# Reshaping an antibody interface against nitrogen regulatory protein P-II

The target is the bacterial nitrogen regulatory protein P-II: MEFNLIICSSTLEEEIMGFFKSNGITSYTVLPMAVGSGNGGGTRFDNEIWPGQNMVIMVCLHEKQHEALRNLVSEYRKNDIREGLKLFTLGLKEVI

The starting design is an antibody Fv: VH: QVQLQESGGGLVQPRGSLKLSCAASGFTFSYSFMNWVRQAPGKGLEWVARIKFAKGNYATYYADSVRDRFTISRDDSQSMLYLQMNNLKTEDTGIYYCVRDRIYAPLQYWGQGTTLTVSS VL: DIQLTQSPSSLAVSAGEKVTMNCKSSQNLPDEYSSNNYLAWYRQKPGQSPKLLIYWSDYRASGVPDRFTGSGSGTDFTLTISSVQAEDLAVYYCKQHKTRVTFGGGTKLEIK

Co-folded model of the target and the binder:
């Protein structure tokens, strides 16, 4: 089981919540309004997210759910949508 | 509840033109990729066109069979999807479905379809 | 474009029997950045719109009964119905979305 931090555009909220429901993911925490910036470089701006248009989702996933989440991120990037989805996966030492 | 209602089908002569519409409700249309898929009578499914939303620069994609003749477009303020069809051929005859993508479940939601008949 | 070849083109079985149908892609469906098989299965009952059954080769869509199972990877994919019911009378299509979108020719399932 790993801790996952999803930083995404609020435009993906409906997609991610539908994904969670379809995969039996019911235990997560959402920070609905976040601001930040990222490095895009070149002719594409990875940080074109408006203030208040980001959200952060914190969720612990077992291996199969994590694989599905990686597939979702891959689909999003394949569709060449400007920024708004990053996944950080961290080793989980302990949950009390 | 997701609802997709196609309209504008009918009988058209070869080389004619017709515009299909799809009214969408029950989801955030302006955040969705949208598609047209068609089915000739007694035949299989053929994907026709796709349009992204604003964060995909409204990019459009077409099957080779319709490229340069069909134009997919959308009006996010009215939650409408369109398909302008020009220089119609008899092989364009079929049922045209309005289809919503889900990134995790592509082509998940289908309308009832509208029928185009191209006949002289 | 990527071609999908479905087999068999049609079959008839009795209710309760196990059914397997195949979809073969002309190209490997995962790309170098993803292990994701860009392959889905749809059921189209007579007179109805298609319904998504399986996406990413083996993920069951919401509300789809457990008797439907997708499997395979790369170029060879299988849809299995473990115990066919009368309502499963339909044409089944596979679809890829690695490069644009193409559908297979369909497998018609009849119930004896």
């Amino acid at each position: 089981m790993e801790f996952n931090l999803i930083i995404c555009s609020s435009t993906l909220e409906e997609e991610i919540m539908g994904f969670f429901k379809s995969n039996g993911i019911t235990s997560y925490t959402v920070l609905p309004m976040a601001v930040g910036s990222g490095n895009g470089g070149g002719t594409r701006f990875d940080n074109e997210i408006w203030p208040g248009q980001n959200m952060v989702i914190m969720v612990c996933l077992h291996e199969k759910q994590h694989e599905a989440l990686r597939n979702l991120v891959s689909e999003y990037r394949k569709n060449d949508i400007r920024e708004g989805l990053k996944l950080f996966t961290l080793g989980l030492k302990e949950v009390i | 509840q997701v609802q997709l209602q196609e309209s504008g089908g009918g009988l058209v002569q070869p080389r004619g033109s017709l515009k299909l519409s799809c009214a969408a409700s029950g989801f955030t249309f302006s955040y969705s990729f949208m598609n047209w898929v068609r089915q000739a009578p007694g035949k299989g499914l053929e994907w026709v066109a796709r349009i992204k939303f604003a964060k995909g620069n409204y990019a459009t994609y077409y099957a080779d069979s319709v490229r340069d003749r069909f134009t997919i477009s959308r009006d996010d303020s009215q939650s409408m999807l369109y398909l302008q069809m020009n220089n119609l051929k008899t092989e364009d005859t079929g049922i045209y479905y309005c289809v919503r993508d889900r990134i995790y479940a592509p082509l998940q939601y289908w309308g009832q379809g509208t029928t185009l008949t191209v006949s002289s | 474009d990527i071609q999908l070849t479905q087999s068999p083109s049609s079959l008839a079985v009795s209710a309760g029997e196990k059914v397997t149908m195949n979809c073969k892609s002309s190209q490997n469906l995962p790309d170098e950045y993803s292990s994701n098989n860009y392959l889905a299965w749809y059921r189209q009952k007579p007179g109805q719109s298609p319904k998504l059954l399986i996406y990413w080769s083996d993920y069951r869509a919401s509300g789809v009964p457990d008797r439907f199972t997708g499997s395979g990877s790369g170029t060879d994919f299988t849809l299995t119905i473990s115990s066919v019911q009368a309502e499963d009378l339909a044409v089944y299509y596979c679809k890829q979305h690695k490069t644009r979108v193409t559908f297979g020719g369909g497998t018609k399932l009849e119930i004896k």

Residues are numbered sequentially along each chain. All structures and binding effects described here come from computation, and none has been measured.

The antibody sits across two target helices and an adjoining loop. Heavy CDR-H3 reaches both helices, with Arg102 pairing with the target's Glu15 and Ile103 resting against its Leu72, Glu75 and Tyr76. The light chain follows the target from Lys64 to Lys78, and light Asn36, Trp56 and His97 all hydrogen-bond to Glu75. Heavy CDR-H1 and CDR-H2 meet the target around Asn79 and Ile81.

Each mutant is compared with the baseline, the best design up to that point.

## 1. Heavy F27V+T28R+F53S

Heavy F27V+T28R+F53S is a poorer predicted binder and is dropped. In the baseline, heavy Phe27 and Thr28 only graze the target's Glu14, while heavy Phe53 lies against its Ile81. The mutant cannot be placed reliably. Losing that hydrophobic contact may matter, but the three replacements cannot be judged separately.

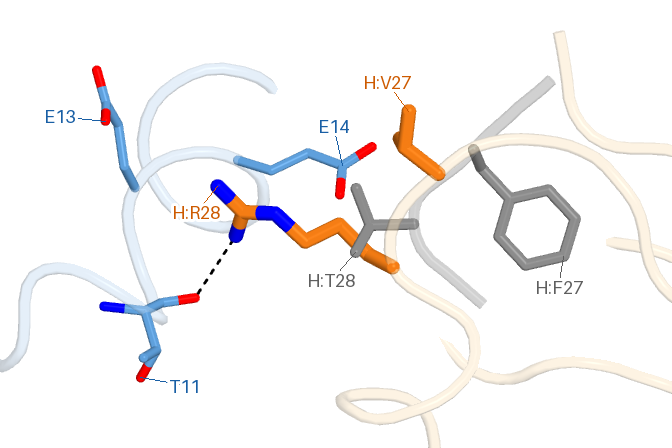
Heavy T28R and F27V near the target's Thr11, Glu13 and Glu14, with old side chains gray, new ones orange and target residues blue. Dashes in these pictures mark polar contacts in a single prediction; a bond that most other predictions lack is treated as absent in the text.

## 2. Light D58G+S62E+K98Q

Light D58G+S62E+K98Q leaves predicted binding about level, so the baseline stands. Light Glu62 gains a salt bridge to the target's Lys21. However, light Gln98 lacks the backbone hydrogen bond to target Lys78, and light Gly58 gives up a faint contact with target Lys64. These changes may offset one another.

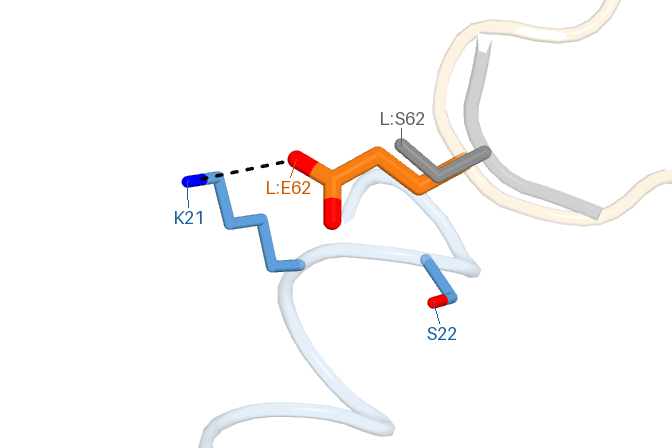
Light S62E beside the target's Lys21 and Ser22.

## 3. Heavy I103P

Heavy I103P is expected to hurt, and no dependable pose emerges. Ile103 fits between the target's helices and hydrogen-bonds through its backbone to target Glu15. Proline has no amide hydrogen and constrains the backbone, so it plausibly disturbs the tip of CDR-H3. Isoleucine stays.

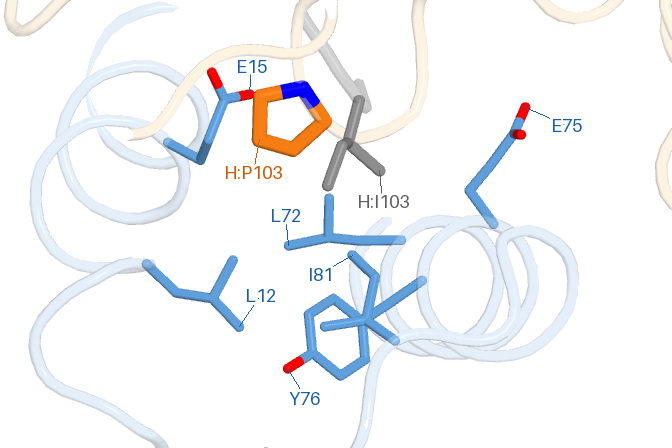
Heavy I103P, overlaid on the baseline pose, among the target's Glu15, Leu72, Glu75 and Tyr76.

## 4. Heavy R102V

Heavy R102V makes little predicted difference and is not adopted. Valine still touches the target's Glu15 but loses arginine's salt bridge to it and the hydrogen bond to the target's Glu14 backbone. New contacts elsewhere, including a salt bridge from heavy Lys55 to target Glu83, may compensate.

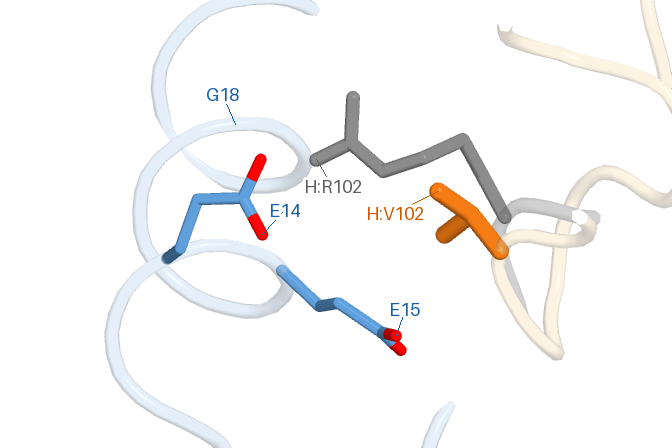
Heavy R102V beside the target's Glu14, Glu15 and Gly18.

## 5. Heavy F33L

Heavy F33L is roughly tied by the score, and phenylalanine remains. The ring covers the target's Asn79 and Ile81, whereas leucine reaches only Ile81. A smaller hydrophobic side chain apparently suffices here.

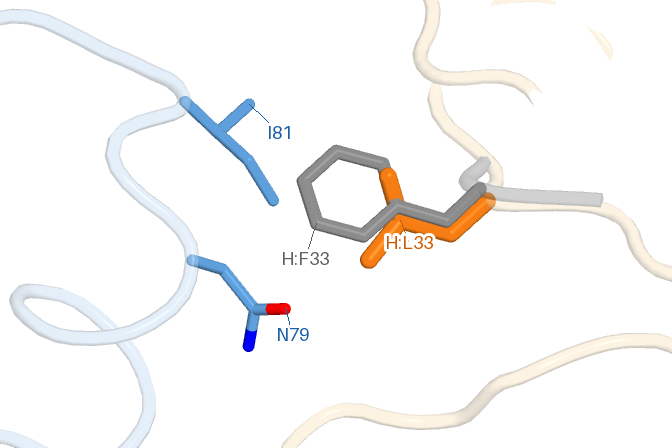
Heavy F33L against the target's Asn79 and Ile81.

## 6. Light Y38W

Light Y38W brings no clear predicted change and is set aside. Tryptophan keeps tyrosine's contacts with the target's Glu75 and Lys78 and adds Ser74. There seems to be room for a larger ring, but little reward for it.

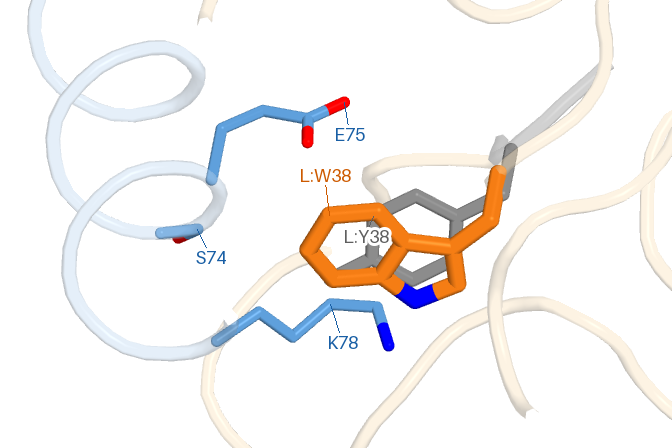
Light Y38W beside the target's Ser74, Glu75 and Lys78.

## 7. Heavy I103M

Heavy I103M is a predicted gain and becomes the baseline. Methionine preserves the backbone hydrogen bond to target Glu15 and the contacts with target Glu75 and Tyr76. It leaves the target's Leu72 but now lies against Glu15 and Asn79. Its longer, unbranched chain probably adapts better to the space between the helices.

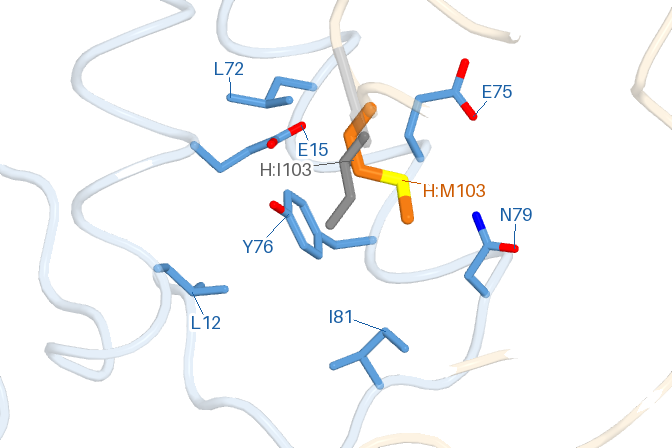
Heavy I103M among the target's Glu15, Leu72, Glu75, Tyr76 and Asn79.

## 8. Heavy Y31H+P106K and light D58S

Heavy Y31H+P106K with light D58S produces a large predicted loss and is discarded. In the baseline, heavy Tyr31 rests on target Thr11, heavy Pro106 brushes target Glu75, and light Asp58 now forms a salt bridge with target Lys64. The mutant's placement is uncertain. Removing the ion pair or loosening CDR-H3 could contribute, but no single cause is isolated.

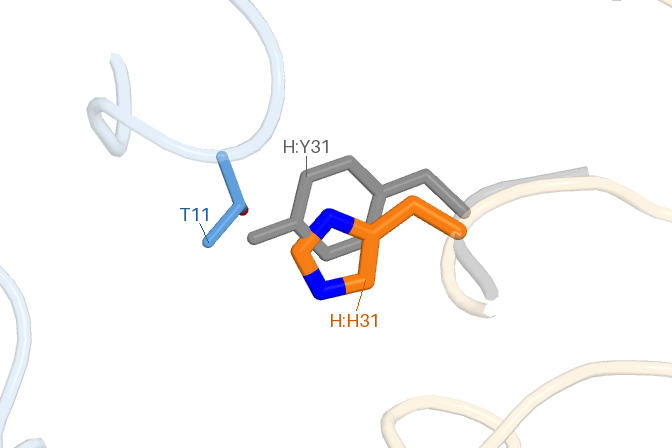
Heavy Y31H, overlaid on the baseline pose, near the target's Thr11.

## 9. Light Y59K

Light Y59K is expected to hurt badly, so tyrosine stays. Its ring lies across the target's Lys64, Glu67 and Ala68, and the residue hydrogen-bonds to all three. With lysine, no trustworthy pose is found. A flexible, positive chain probably substitutes poorly for a flat ring, especially beside the target's own Lys64.

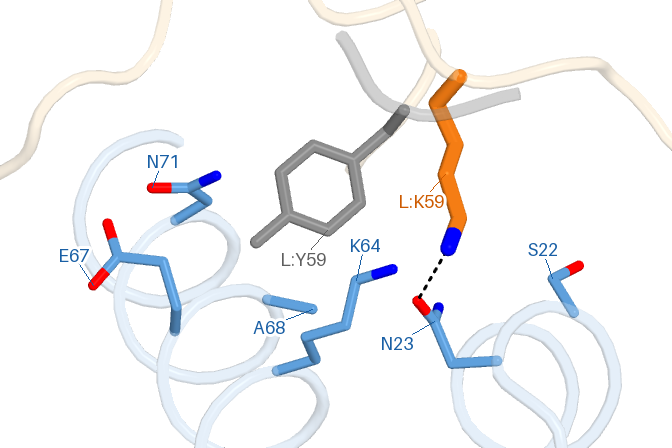
Light Y59K near the target's Lys64, Glu67 and Ala68.

## 10. Light S34H

With light S34H, predicted binding is essentially unchanged, and the baseline holds. Serine scarcely reaches the target's Ser74, while histidine settles against both Ser74 and Lys78. Extra contact at this edge seems to add little.

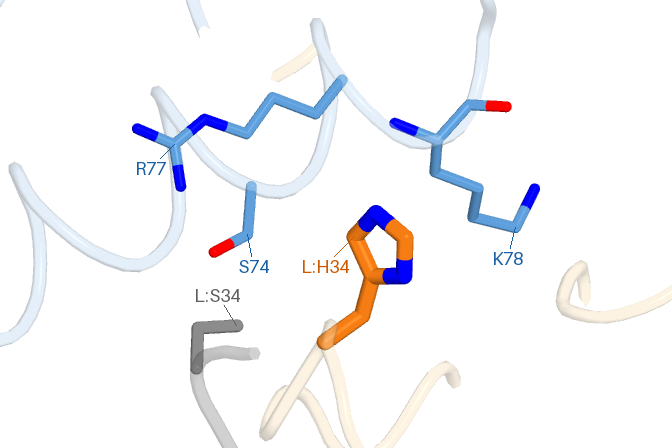
Light S34H near the target's Ser74, Arg77 and Lys78, with the old binder overlaid on the new pose.

## 11. Heavy K52R+K55A and light Y59F

Heavy K52R+K55A with light Y59F is superior by the score, and all three replacements carry forward. Heavy Arg52 keeps the hydrogen bond to the target's Asn79 backbone and adds a salt bridge to Asp80. Heavy Ala55 touches target Ile81 in place of lysine's contacts with Arg82 and Glu83. Light Phe59 sheds tyrosine's hydrogen bonds but covers the same target residues, suggesting that the ring matters more than the hydroxyl. Credit belongs to the set as a whole.

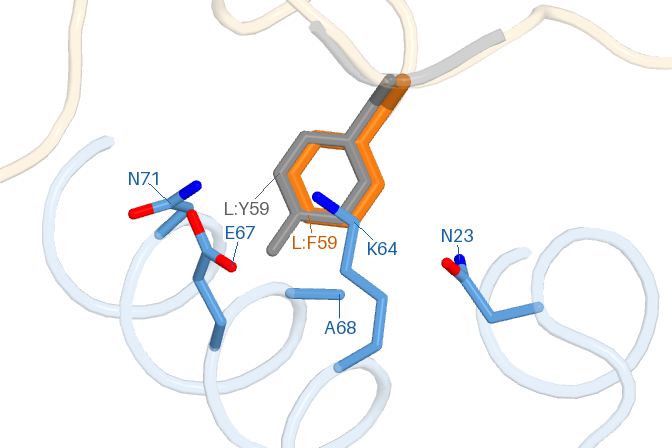
Light Y59F against the target's Lys64, Glu67 and Ala68.

## 12. Heavy Y104E

Heavy Y104E is a much poorer predicted binder and is not kept. Tyr104 spreads over the target's Glu15, Gly18, Phe19 and Ser22, while the mutant has no well-defined placement. Glutamate likely fails to cover this partly hydrophobic patch, and it may also repel target Glu15.

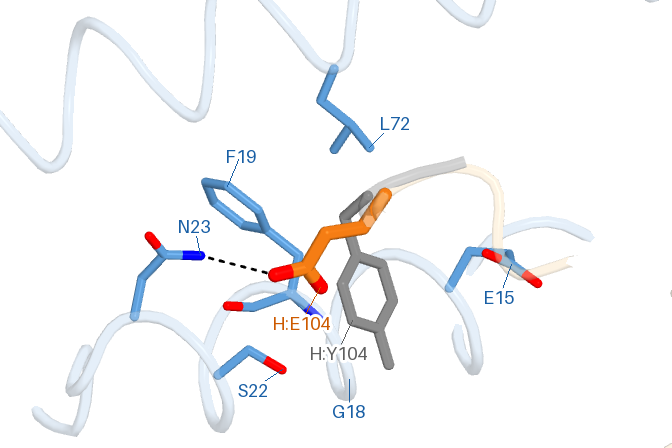
Heavy Y104E near the target's Glu15, Gly18, Phe19 and Ser22.

## 13. Heavy Y31R

Heavy Y31R is expected to help and joins the baseline. It exchanges tyrosine's contact with target Thr11 for a salt bridge to target Glu83, so a long, positive side chain appears to suit this acidic neighbor. Elsewhere, heavy Arg50 no longer sits close to the like-charged target Lys78, although heavy Arg102 and light His97 lose some packing.

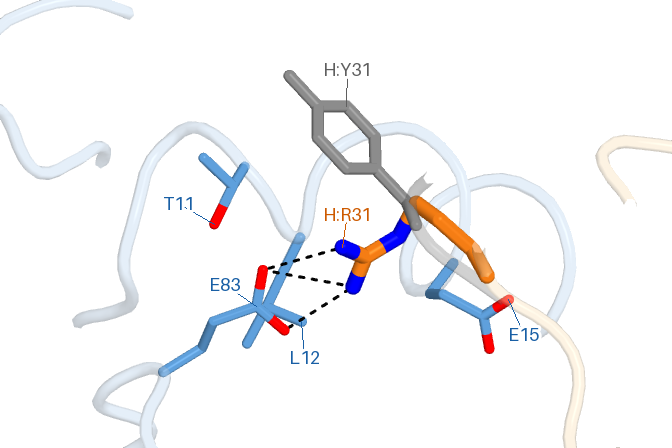
Heavy Y31R near the target's Thr11 and Glu83.

## 14. Heavy F33L+M103P and light F59S

Heavy F33L+M103P with light F59S is far inferior by the score and is dropped, with no reliable pose to inspect. In the baseline, heavy Phe33 and Met103 both touch the target's Asn79 and Ile81, and light Phe59 covers its Lys64, Glu67 and Ala68. Earlier, F33L alone was neutral and proline at heavy 103 was unfavorable. The proline and the missing light-chain ring are therefore the likelier causes.

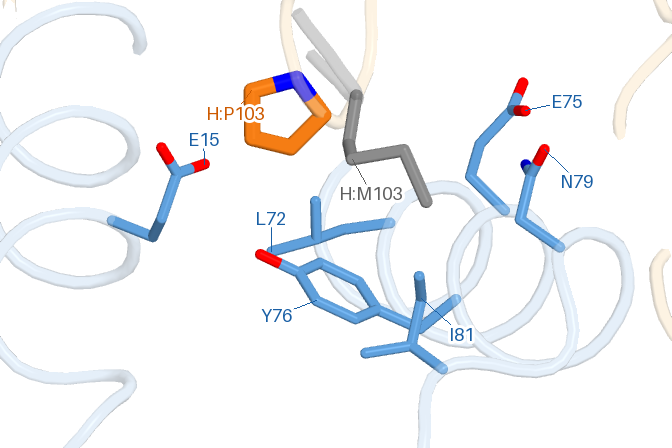
Heavy M103P, overlaid on the baseline pose, among the target's Glu75, Tyr76, Asn79 and Ile81.

## 15. Light N36F+W56L+F59M

A steep predicted loss follows light N36F+W56L+F59M, leaving the baseline in place. Light Asn36 and Trp56 both hydrogen-bond to the target's Glu75, and light Trp56 and Phe59 lay their rings along its helix. The mutant's position is unresolved. Phenylalanine and leucine side chains cannot donate those bonds, and both original rings are gone, though each replacement's share is unknown.

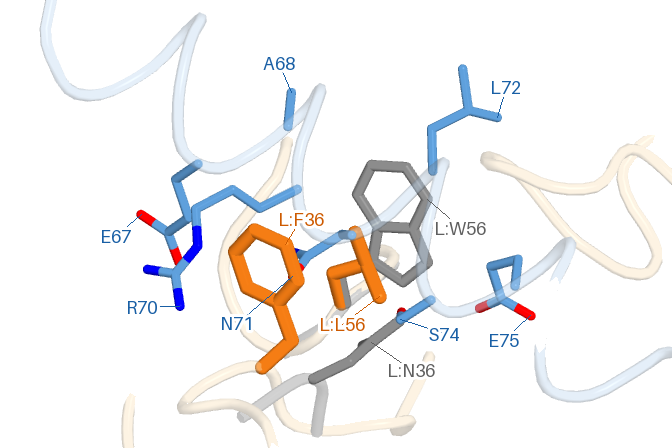
Light N36F and W56L, overlaid on the baseline pose, near the target's Asn71, Leu72, Ser74 and Glu75.

## 16. Heavy R50Q

Heavy R50Q is a better predicted binder and is kept. Arg50 hydrogen-bonds to the target's Asn79, whereas glutamine makes no consistent target contact. Heavy Arg52 gains a further hydrogen bond to Asn79, perhaps because it has more room, but the contacts do not fully explain the gain.

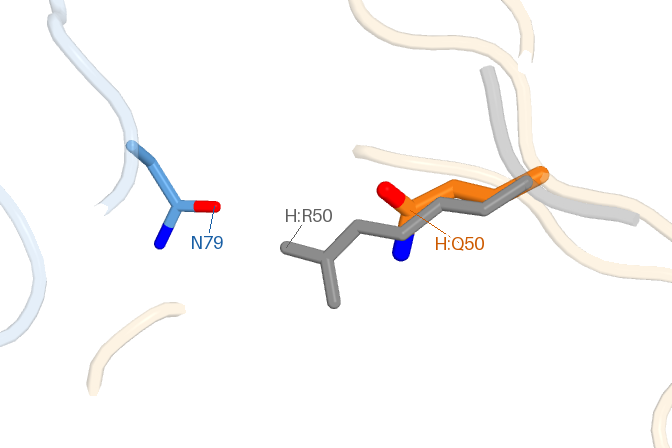
Heavy R50Q near the target's Asn79.

## The final design

The best design overall is: VH: QVQLQESGGGLVQPRGSLKLSCAASGFTFSRSFMNWVRQAPGKGLEWVAQIRFAAGNYATYYADSVRDRFTISRDDSQSMLYLQMNNLKTEDTGIYYCVRDRMYAPLQYWGQGTTLTVSS VL: DIQLTQSPSSLAVSAGEKVTMNCKSSQNLPDEYSSNNYLAWYRQKPGQSPKLLIYWSDFRASGVPDRFTGSGSGTDFTLTISSVQAEDLAVYYCKQHKTRVTFGGGTKLEIK

It carries heavy Y31R+R50Q+K52R+K55A+I103M and light Y59F. It is a far better predicted binder than the start, and its interface is modelled with confidence.

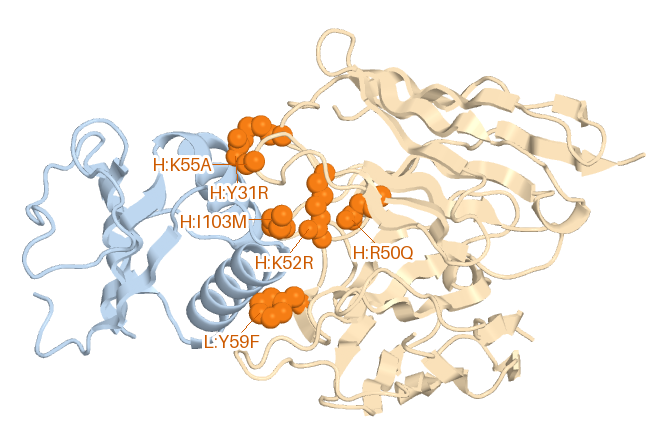
The final complex, with the target pale blue, the binder pale orange and side chains that differ from the start as orange spheres.

## What this target wants

The predictions favor a flexible hydrophobic side chain at heavy 103, where methionine meets the target's Glu75, Tyr76, Asn79 and Ile81. They also favor aromatic rings along the helices: heavy Tyr104 over target Gly18 and Phe19, and tyrosine or phenylalanine at light 59 over target Lys64, Glu67 and Ala68. Light Asn36, Trp56 and His97 keep their hydrogen bonds to target Glu75 in the final model, although none is tested alone.

At the target's loop, the favored arrangement has heavy Arg31 pairing with Glu83, heavy Arg52 hydrogen-bonding to Asn79, and neutral glutamine at heavy 50. Heavy 33 and 102 tolerate smaller hydrophobic residues, while added bulk at light 34 or 38 brings no predicted benefit.

The predictions argue against proline at heavy 103, glutamate at heavy 104, lysine at light 59, and stripping several of the light chain's rings and hydrogen-bond donors at once.